Scientist: The target is human carboxypeptidase Z (CPZ): NPAGECHRPPAADSATCVDLQLRTCSDAAYNHTTFPNLLQHRSWEVVEASSEYILLSVLHQLLEGQCNPDLRLLGCAVLAPRCEGGWVRRPCRHICEGLREVCQPAFDAIDMAWPYFLDCHRYFTREDEGCYDP

The starting nanobody, numbered sequentially along its chain, is: QVQLQESGGGLVQPGGSLRLSCAASGFTFDSYAMSWVRQAPGEGREWVSSISGSGGRTYYADSVKGRFTIARDNVKNTLYLLMDSLKSDDTAVYYCAKPYSPGYWMPFDYWGQGTQVTVSS

Folding the sequences together gives this model.
Amino acid sequence: NPAGECHRPPAADSATCVDLQLRTCSDAAYNHTTFPNLLQHRSWEVVEASSEYILLSVLHQLLEGQCNPDLRLLGCAVLAPRCEGGWVRRPCRHICEGLREVCQPAFDAIDMAWPYFLDCHRYFTREDEGCYDP
Amino acid sequence: QVQLQESGGGLVQPGGSLRLSCAASGFTFDSYAMSWVRQAPGEGREWVSSISGSGGRTYYADSVKGRFTIARDNVKNTLYLLMDSLKSDDTAVYYCAKPYSPGYWMPFDYWGQGTQVTVSS
Repeated sequence: NPAGECHRPPAADSATCVDLQLRTCSDAAYNHTTFPNLLQHRSWEVVEASSEYILLSVLHQLLEGQCNPDLRLLGCAVLAPRCEGGWVRRPCRHICEGLREVCQPAFDAIDMAWPYFLDCHRYFTREDEGCYDP
Repeated sequence: QVQLQESGGGLVQPGGSLRLSCAASGFTFDSYAMSWVRQAPGEGREWVSSISGSGGRTYYADSVKGRFTIARDNVKNTLYLLMDSLKSDDTAVYYCAKPYSPGYWMPFDYWGQGTQVTVSS
């Protein structure tokens, strides 16, 4: 392969990795994230005051335990995206789509729309672009 | 313009009661679910309770279930939180919050200024 092209990870952005500090996401499979996150929040203070984080922190309760922890961890991948070796990894779209299909009845039961910040096409990438399974 | 104005906070002893009010204007109040959110010093915001636009469905955080009651008056465009059996852990600024769309309970696009509740022994 041409020099430089074969060692760049697909679906990754150059970034400064910092420690993941969200209590709601403490059981994520990775320990480092970056700012801005996928919603363009630039600090933990902004994230923790955001209504997106508030909703994520209570979804398991609103859905009566359904879809936990997978749905919560999916949201963590948006608010605190995985950062590894100076590169941001985006979560896989097919994981988002599968969870939406499985979890939609639970959202329907409480008349809640699928959260806009979990849009599977906006924040999640395809498998052939080097995504990870949150 | 959307406006949310909370009131009714104060200092109360443990075991006491308070009623918070939120006067709403600038949107079709009865079309929107409404929520109470609180923030203790040095902590993030914590969801407390939500109520559907009609008032027919209510939801509570586990930490307040059985002690707090959310209610609304769609004629007066006012949201209420009746707090009983208050504990020191309930000390916080309480905010009234509006979701951005009638089809959603969260996330929120508007907050009031907040009202302080202090429970001290």

Colleague: All structures and outcomes here are computed predictions, with no binding measurements behind them.

Scientist: What happens with Y59W in the binder's CDR2 and P102R in its CDR3?

Colleague: Predicted affinity is about the same. Binder Y59 rests against target I110, whereas the bulkier tryptophan finds no steady partner. Position 102 has no lasting contact as either proline or arginine. The starting sequence remains the working design.

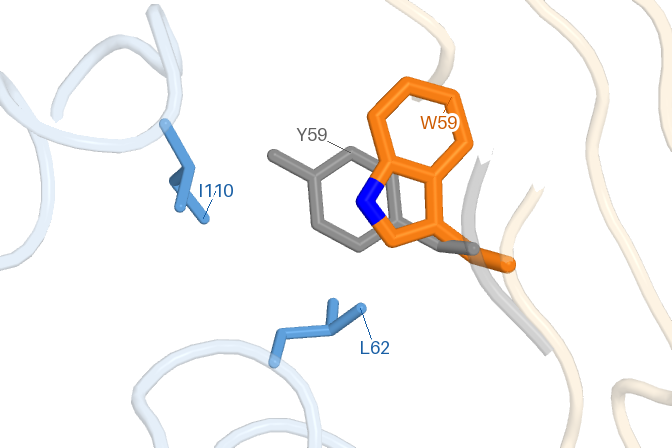
Y59W beside target L62 and I110, with the old side chain gray, the new one orange and target residues blue. Here and below, any dashes link polar atoms that lie close in one sampled model; a bond that most other predictions lack is treated as absent in the text.

Scientist: How about R57W in CDR2 with Y104L in CDR3?

Colleague: That ranks far lower and is dropped. Binder R57 forms a salt bridge with target D111 and a hydrogen bond to the backbone of target A109, while binder Y104 lies against target A113. After the substitutions, the binder cannot be placed with confidence. Tryptophan cannot replace the charge pairing, a plausible cause, but losing the tyrosine ring may matter too.

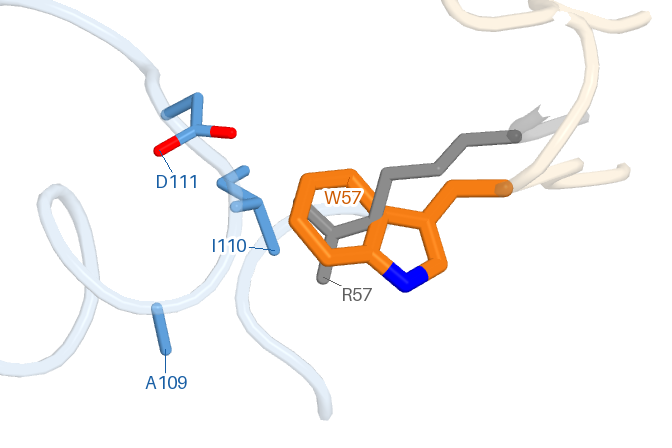
R57W with target A109, I110 and D111.

Scientist: And Y100W with P102R, both in CDR3?

Colleague: The modelled interaction gets stronger, and both enter the working design. Binder Y100 touches target Y116 beforehand, yet neither new side chain has a steady contact. Elsewhere, binder R45 gains a backbone-to-backbone hydrogen bond with target E48, and binder Y104 reaches target D111 and M112. Binder P107 and F108 lose target S51, and P107 also loses target F117. The benefit may come indirectly from a resettled loop.

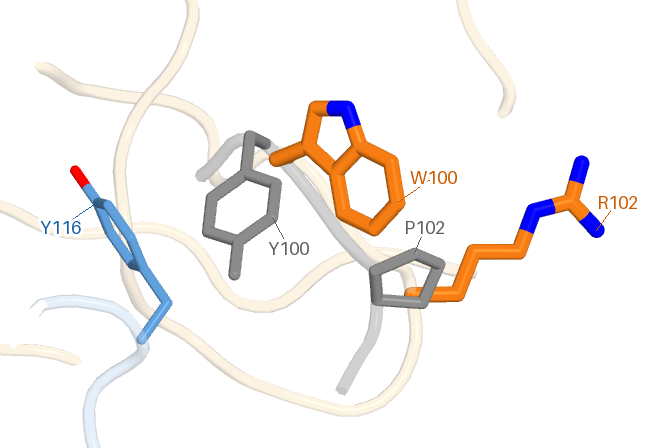
Y100W and P102R with target Y116.

Scientist: The next step pairs A33V in CDR1 with the reversal W100Y. How does it fare?

Colleague: It ranks about level, so neither is kept. Neither position holds the target before or after. Binder F108 regains target S51, while losses include the hydrogen bond from binder R57 to target A109. Tryptophan at 100 therefore looks dispensable.

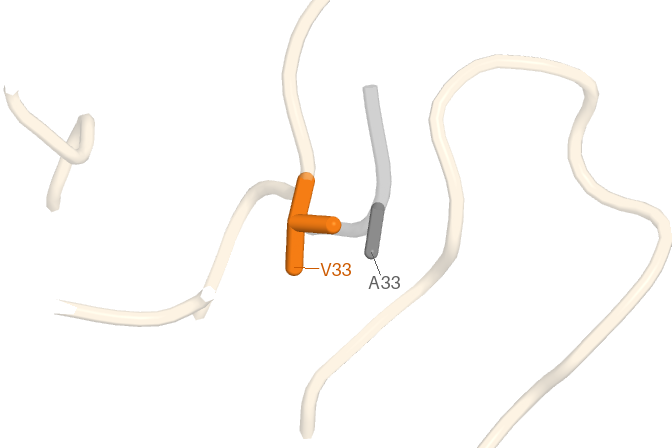
A33V, with no target residue near enough to draw.

Scientist: What if W100Y comes with A33G and the CDR2 substitution G53S?

Colleague: Predicted affinity hardly moves, and the working design stands. None of these positions engages the target steadily in either form. Binder M106 and F108 slip away from target I54 without an evident net cost.

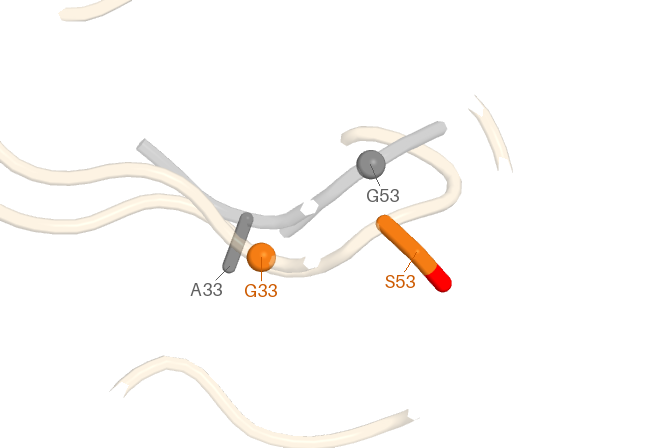
A33G and G53S, with no target residue in drawing range.

Scientist: What do G103R and W105H do in CDR3?

Colleague: They are predicted to impair binding severely and are discarded. Binder G103 only grazes target D111, but binder W105 nestles among target V58, L62, D111 and M112 and hydrogen-bonds to the backbone of target I110. The variant has no reliable placement. Histidine offers much less hydrophobic surface, and arginine may crowd the space around the former glycine, so either could be responsible.

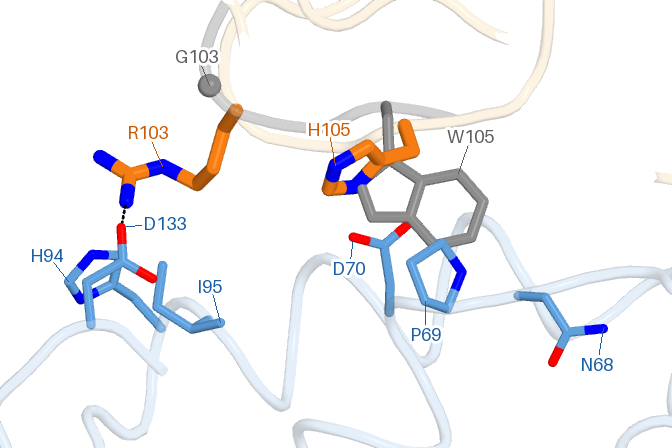
W105H and G103R, with the old binder laid onto the new pose, beside target N68, P69, D70, H94, I95 and D133.

Scientist: Suppose G53S, Y59W and W100Y are combined?

Colleague: Predicted affinity is slightly higher, and all three are carried forward. At this stage binder Y59 touches target L62 and I110 and hydrogen-bonds to target D111. Tryptophan keeps those hydrophobic neighbours and lies against D111 without the bond. Positions 53 and 100 still lack steady contacts. The broader ring may suit this patch, but Y59W brings no gain in the first step, so the credit stays with the combination.

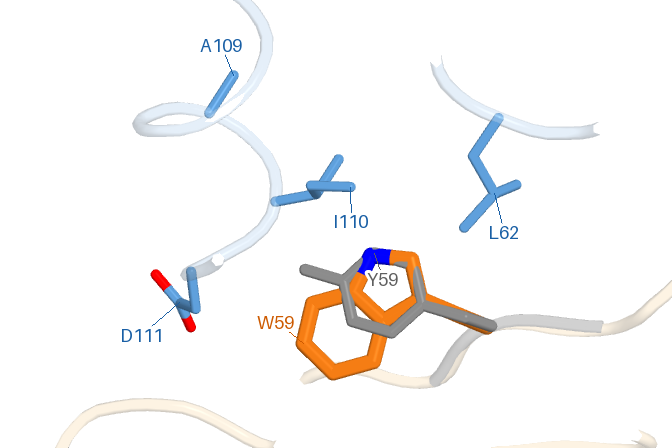
Y59W with target L62, A109, I110 and D111.

Scientist: What does A33G do by itself?

Colleague: The modelled interaction is about as strong as before, so alanine stays. Neither residue has a stable target contact. Binder V37, M106 and F108 pick up target I54, V58 and S51 respectively, which shows that added contacts need not raise a design's rank.

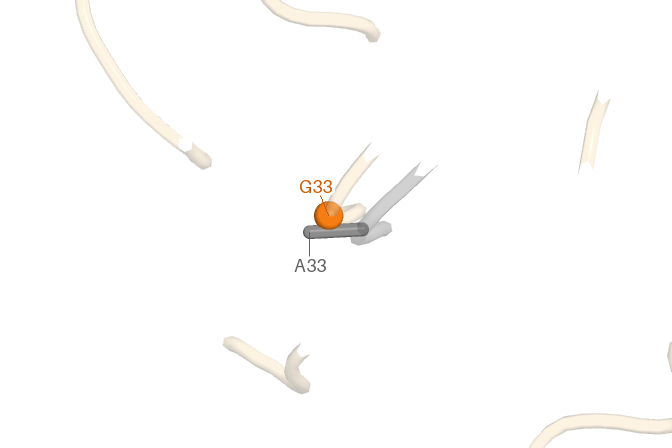
A33G, with no target residue close enough to show.

Scientist: And P99D in CDR3?

Colleague: Predicted affinity is much lower, and proline is retained. Neither side chain holds the target, but the binder shifts position. Its framework residues R45 and W47 lose their packing against target I54 and L62 respectively, while new polar contacts include a salt bridge from binder R57 to target E64. Proline restricts the backbone and may brace CDR3, although the added charge could also be the trouble.

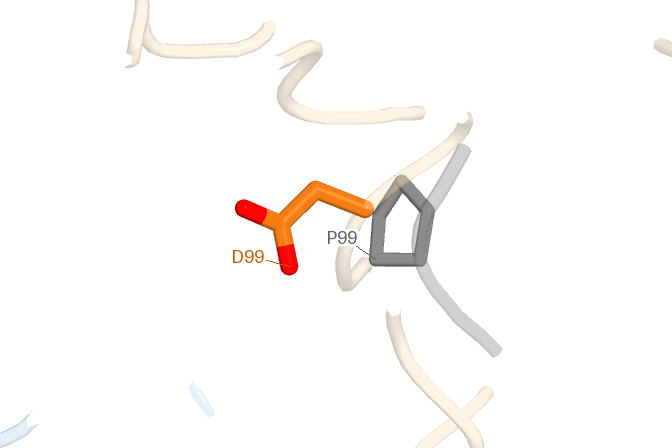
P99D, with the old binder laid onto the new pose and no target residue near enough to draw.

Scientist: What about S101E, further along that loop?

Colleague: It ranks far lower and is left behind. Position 101 has no steady partner either way. Binder W59 loses target D111 and binder F108 loses target I54, while binder D62 gains target Q61. This stretch of CDR3 may tolerate acidic residues poorly, but no direct contact explains the drop.

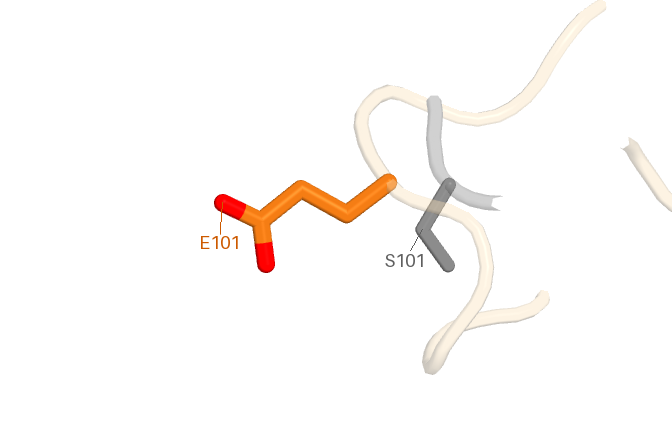
S101E, with no target residue in drawing range.

Scientist: How do S52N and S53P fare together in CDR2?

Colleague: The modelled interaction gets much weaker, so both serines stay. Neither position contacts the target steadily before or after, yet binder Y104 loses target D111 and M112, and binder W105 loses target V58. Proline removes a backbone hydrogen-bond donor and could distort CDR2 and its neighbouring loop, though this step cannot separate the two substitutions.

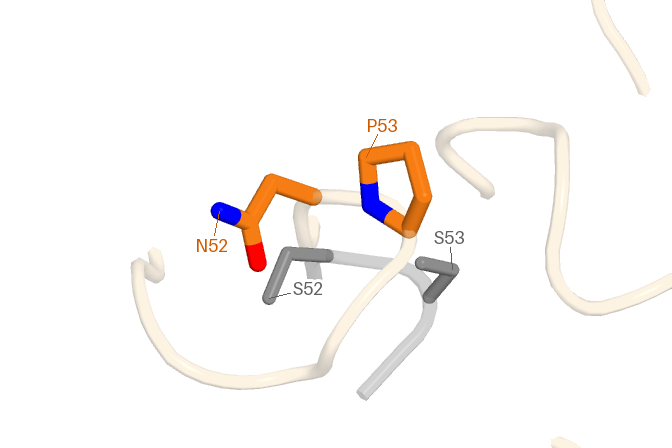
S52N and S53P, with no target residue close enough to show.

Scientist: What comes of S53G, Y100R and R102S?

Colleague: The rank is essentially unchanged, as is the working design. All three positions lack lasting contacts in both versions. Binder M106 trades target I54 for V58, and binder W59 and W105 lose target D111 and M112 respectively. Arginine at 102 seems replaceable, at least when another appears nearby.

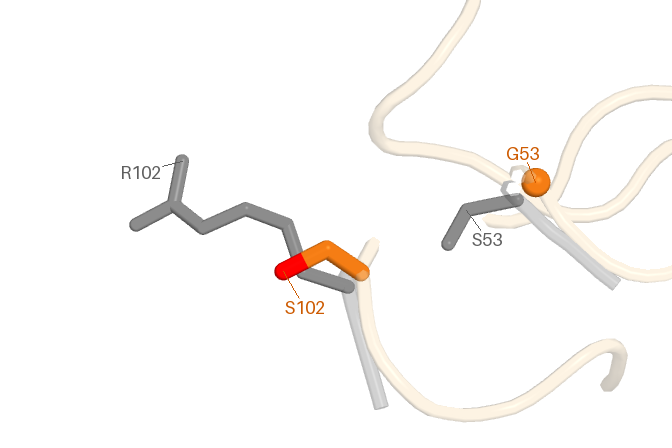
S53G and R102S, with no target residue near enough to draw.

Scientist: What about A33G with M106F and F108Y in CDR3?

Colleague: This is predicted to improve binding, and all three join the working design. Binder M106 touches target I54 and L55; phenylalanine keeps both and extends to target M112 and F117, bridging helix and loop. Binder Y108 retains the contact with target I54 and adds target S51, through packing and a backbone hydrogen bond. Binder W105 also gains a backbone-to-backbone bond with target D111. Since A33G alone is neutral earlier, fuller aromatic coverage of this hydrophobic surface is the likely explanation, though neither ring is tested alone.

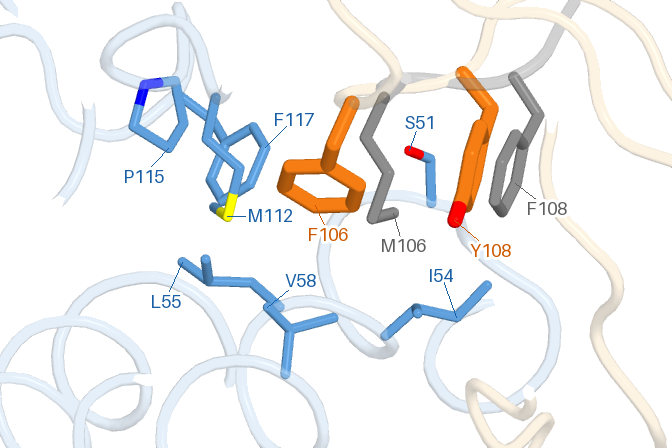
M106F and F108Y with target S51, I54, L55, V58, M112, P115 and F117.

Scientist: And S52N on its own?

Colleague: Predicted affinity stays about level, and it is not adopted. Serine and asparagine both just brush target D111, and binder W105 loses its new backbone bond to that residue. This tolerance points toward S53P as the problem in the earlier pair, although the surrounding sequence now differs.

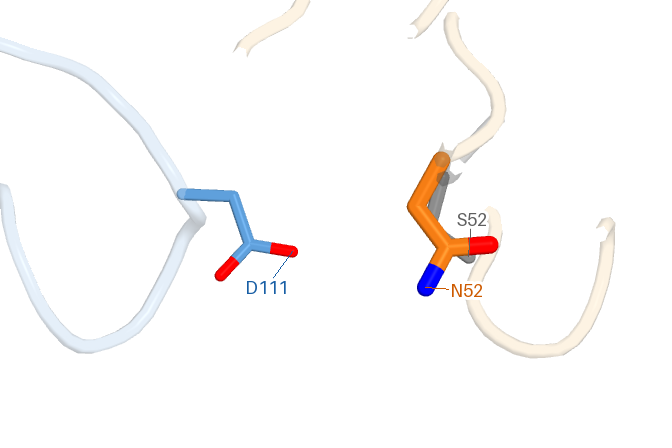
S52N beside target D111.

Scientist: What if S52N is paired with Y108W?

Colleague: The pair ranks higher and is carried forward. Binder N52 still only skims target D111. Binder W108 covers target S51 and I54 as tyrosine does, but without the backbone hydrogen bond. Binder F106 gains target S51 and Y116, while some framework contacts go, including binder V37 with target I54. With S52N neutral alone, tryptophan probably drives the gain, perhaps because its larger ring seats CDR3 better against the helix.

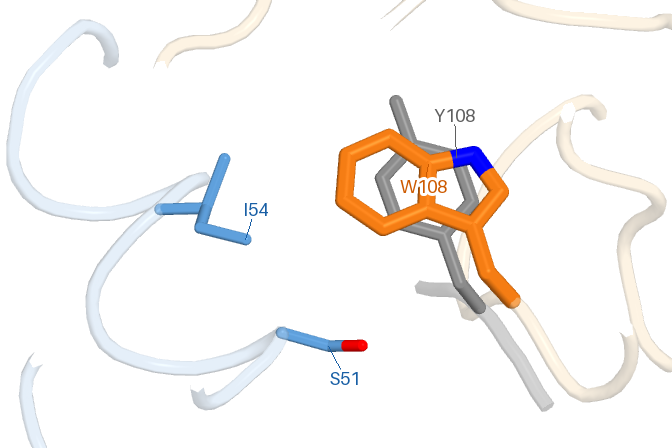
Y108W with target S51 and I54.

Scientist: How does S53P with W108F turn out?

Colleague: Predicted affinity is far lower, and neither is kept. Where binder W108 lies against target S51 and I54, phenylalanine makes only a glancing contact with S51. Binder F106 also loses target Y116 and F117, although binder W59 and W105 gain contacts. The smaller ring and the constrained CDR2 backbone could both contribute.

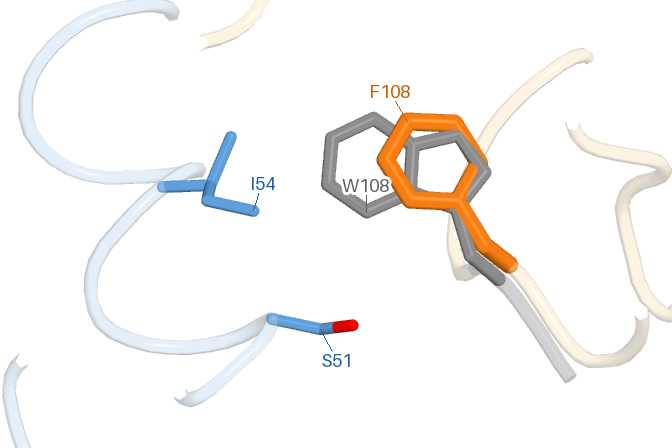
W108F with target S51 and I54.

Scientist: And G33S, S53P and R102K, one in each CDR?

Colleague: The modelled interaction gets weaker, so the working design holds. None of the old or new residues has a steady target partner, and the contacts do not explain the decline. Proline at 53 is again a suspect, but it is not isolated.

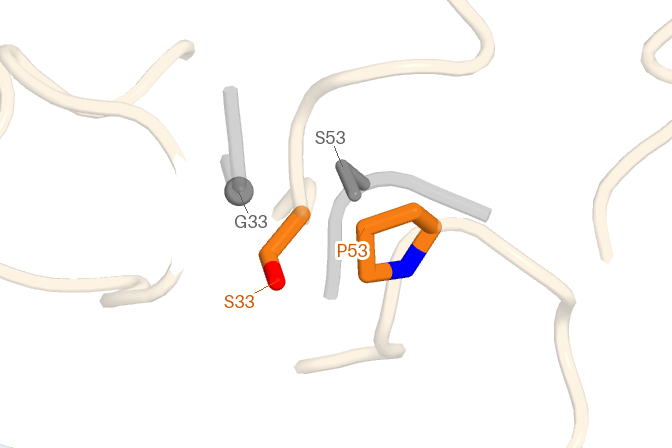
G33S and S53P, with no target residue in drawing range.

Scientist: What happens with N52A and W105F?

Colleague: They are predicted to impair binding greatly and are set aside. Alanine gives up the faint touch on target D111. Binder F105 still meets target L62 and M112, but it lacks the ring NH of tryptophan, and the hydrogen bond to the backbone of target I110 disappears. Binder W59 also loses target I110 and D111. Hydrophobic bulk alone may be insufficient at 105, though N52A could share the blame.

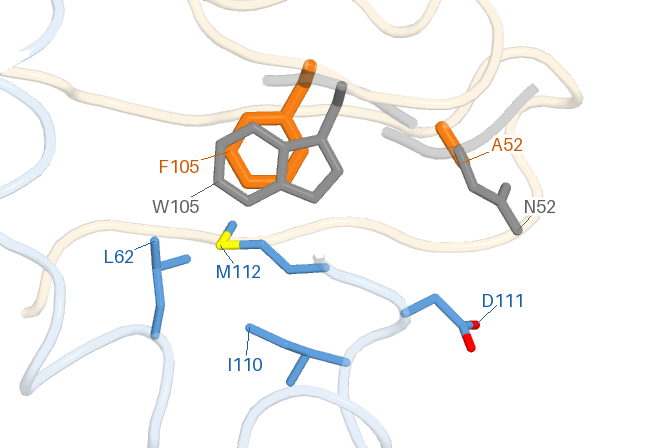
W105F and N52A with target L62, I110, D111 and M112.

Scientist: What about S35H in CDR1 alongside S53P and W108F?

Colleague: That ranks much lower and is not retained. Positions 35 and 53 have no steady contacts before or after. Binder F108 keeps target I54 and makes a backbone hydrogen bond to target S51, but no longer packs against it. Binder R57 loses its salt bridge to target D111, and binder W59 parts from the same residue. A disturbed CDR2 may be involved, though no single substitution can be blamed.

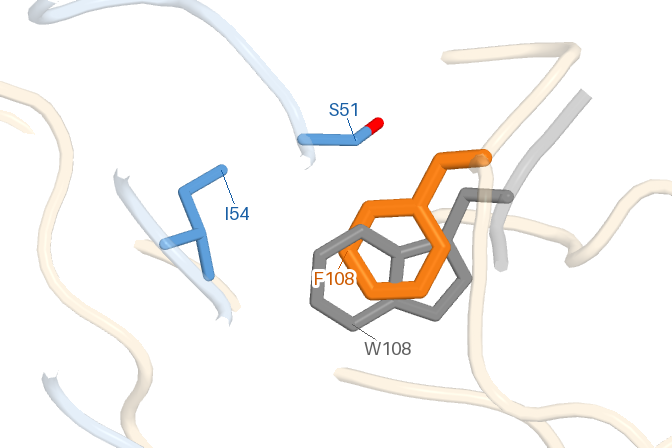
W108F beside target S51 and I54.

Scientist: Which design ranks highest overall?

Colleague: The one carrying A33G, S52N, G53S, Y59W, P102R, M106F and F108W relative to the start. Its predicted affinity is far higher, and its interface is modelled with confidence. Its sequence is: QVQLQESGGGLVQPGGSLRLSCAASGFTFDSYGMSWVRQAPGEGREWVSSINSSGGRTWYADSVKGRFTIARDNVKNTLYLLMDSLKSDDTAVYYCAKPYSRGYWFPWDYWGQGTQVTVSS

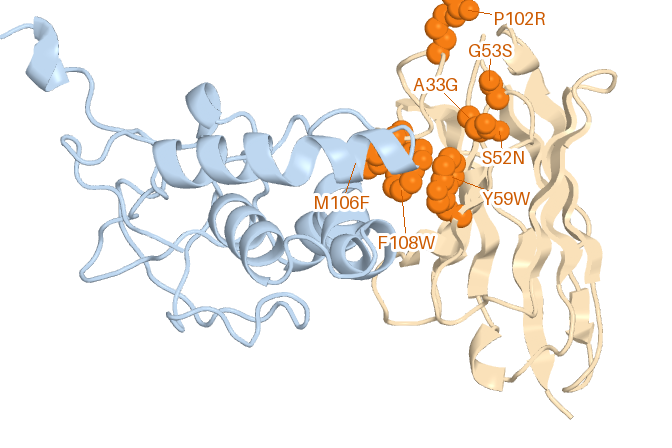
The whole final complex, with the target pale blue, the binder pale orange and side chains that differ from the start as orange spheres.

Scientist: So what does this target want from a binder?

Colleague: The predictions favor an aromatic CDR3 spread over the target's hydrophobic helix and adjoining loop. Tryptophan at binder 105 meets target L62 and M112 while hydrogen-bonding to the backbone of target I110. Phenylalanine at binder 106 spans target S51, L55, M112, Y116 and F117, and tryptophan at binder 108 covers target S51 and I54. Binder Y104 lies along target D111 to A113, and binder P107 meets target Y116.

In CDR2, they favor arginine at 57 to pair with target D111 and bond to the backbone of target A109, with an aromatic ring at binder 59 against target I110. Framework residues R45, W47 and D62 complete the interface along target I54, V58, Q61 and L62.

They disfavor acidic residues at binder 99 and 101, even without direct contact. Proline at binder 53, replacement of R57 or W105, and shrinking W108 to phenylalanine also look best avoided, though that evidence comes from combined substitutions. Binder positions 33, 100 and 102 appear more forgiving.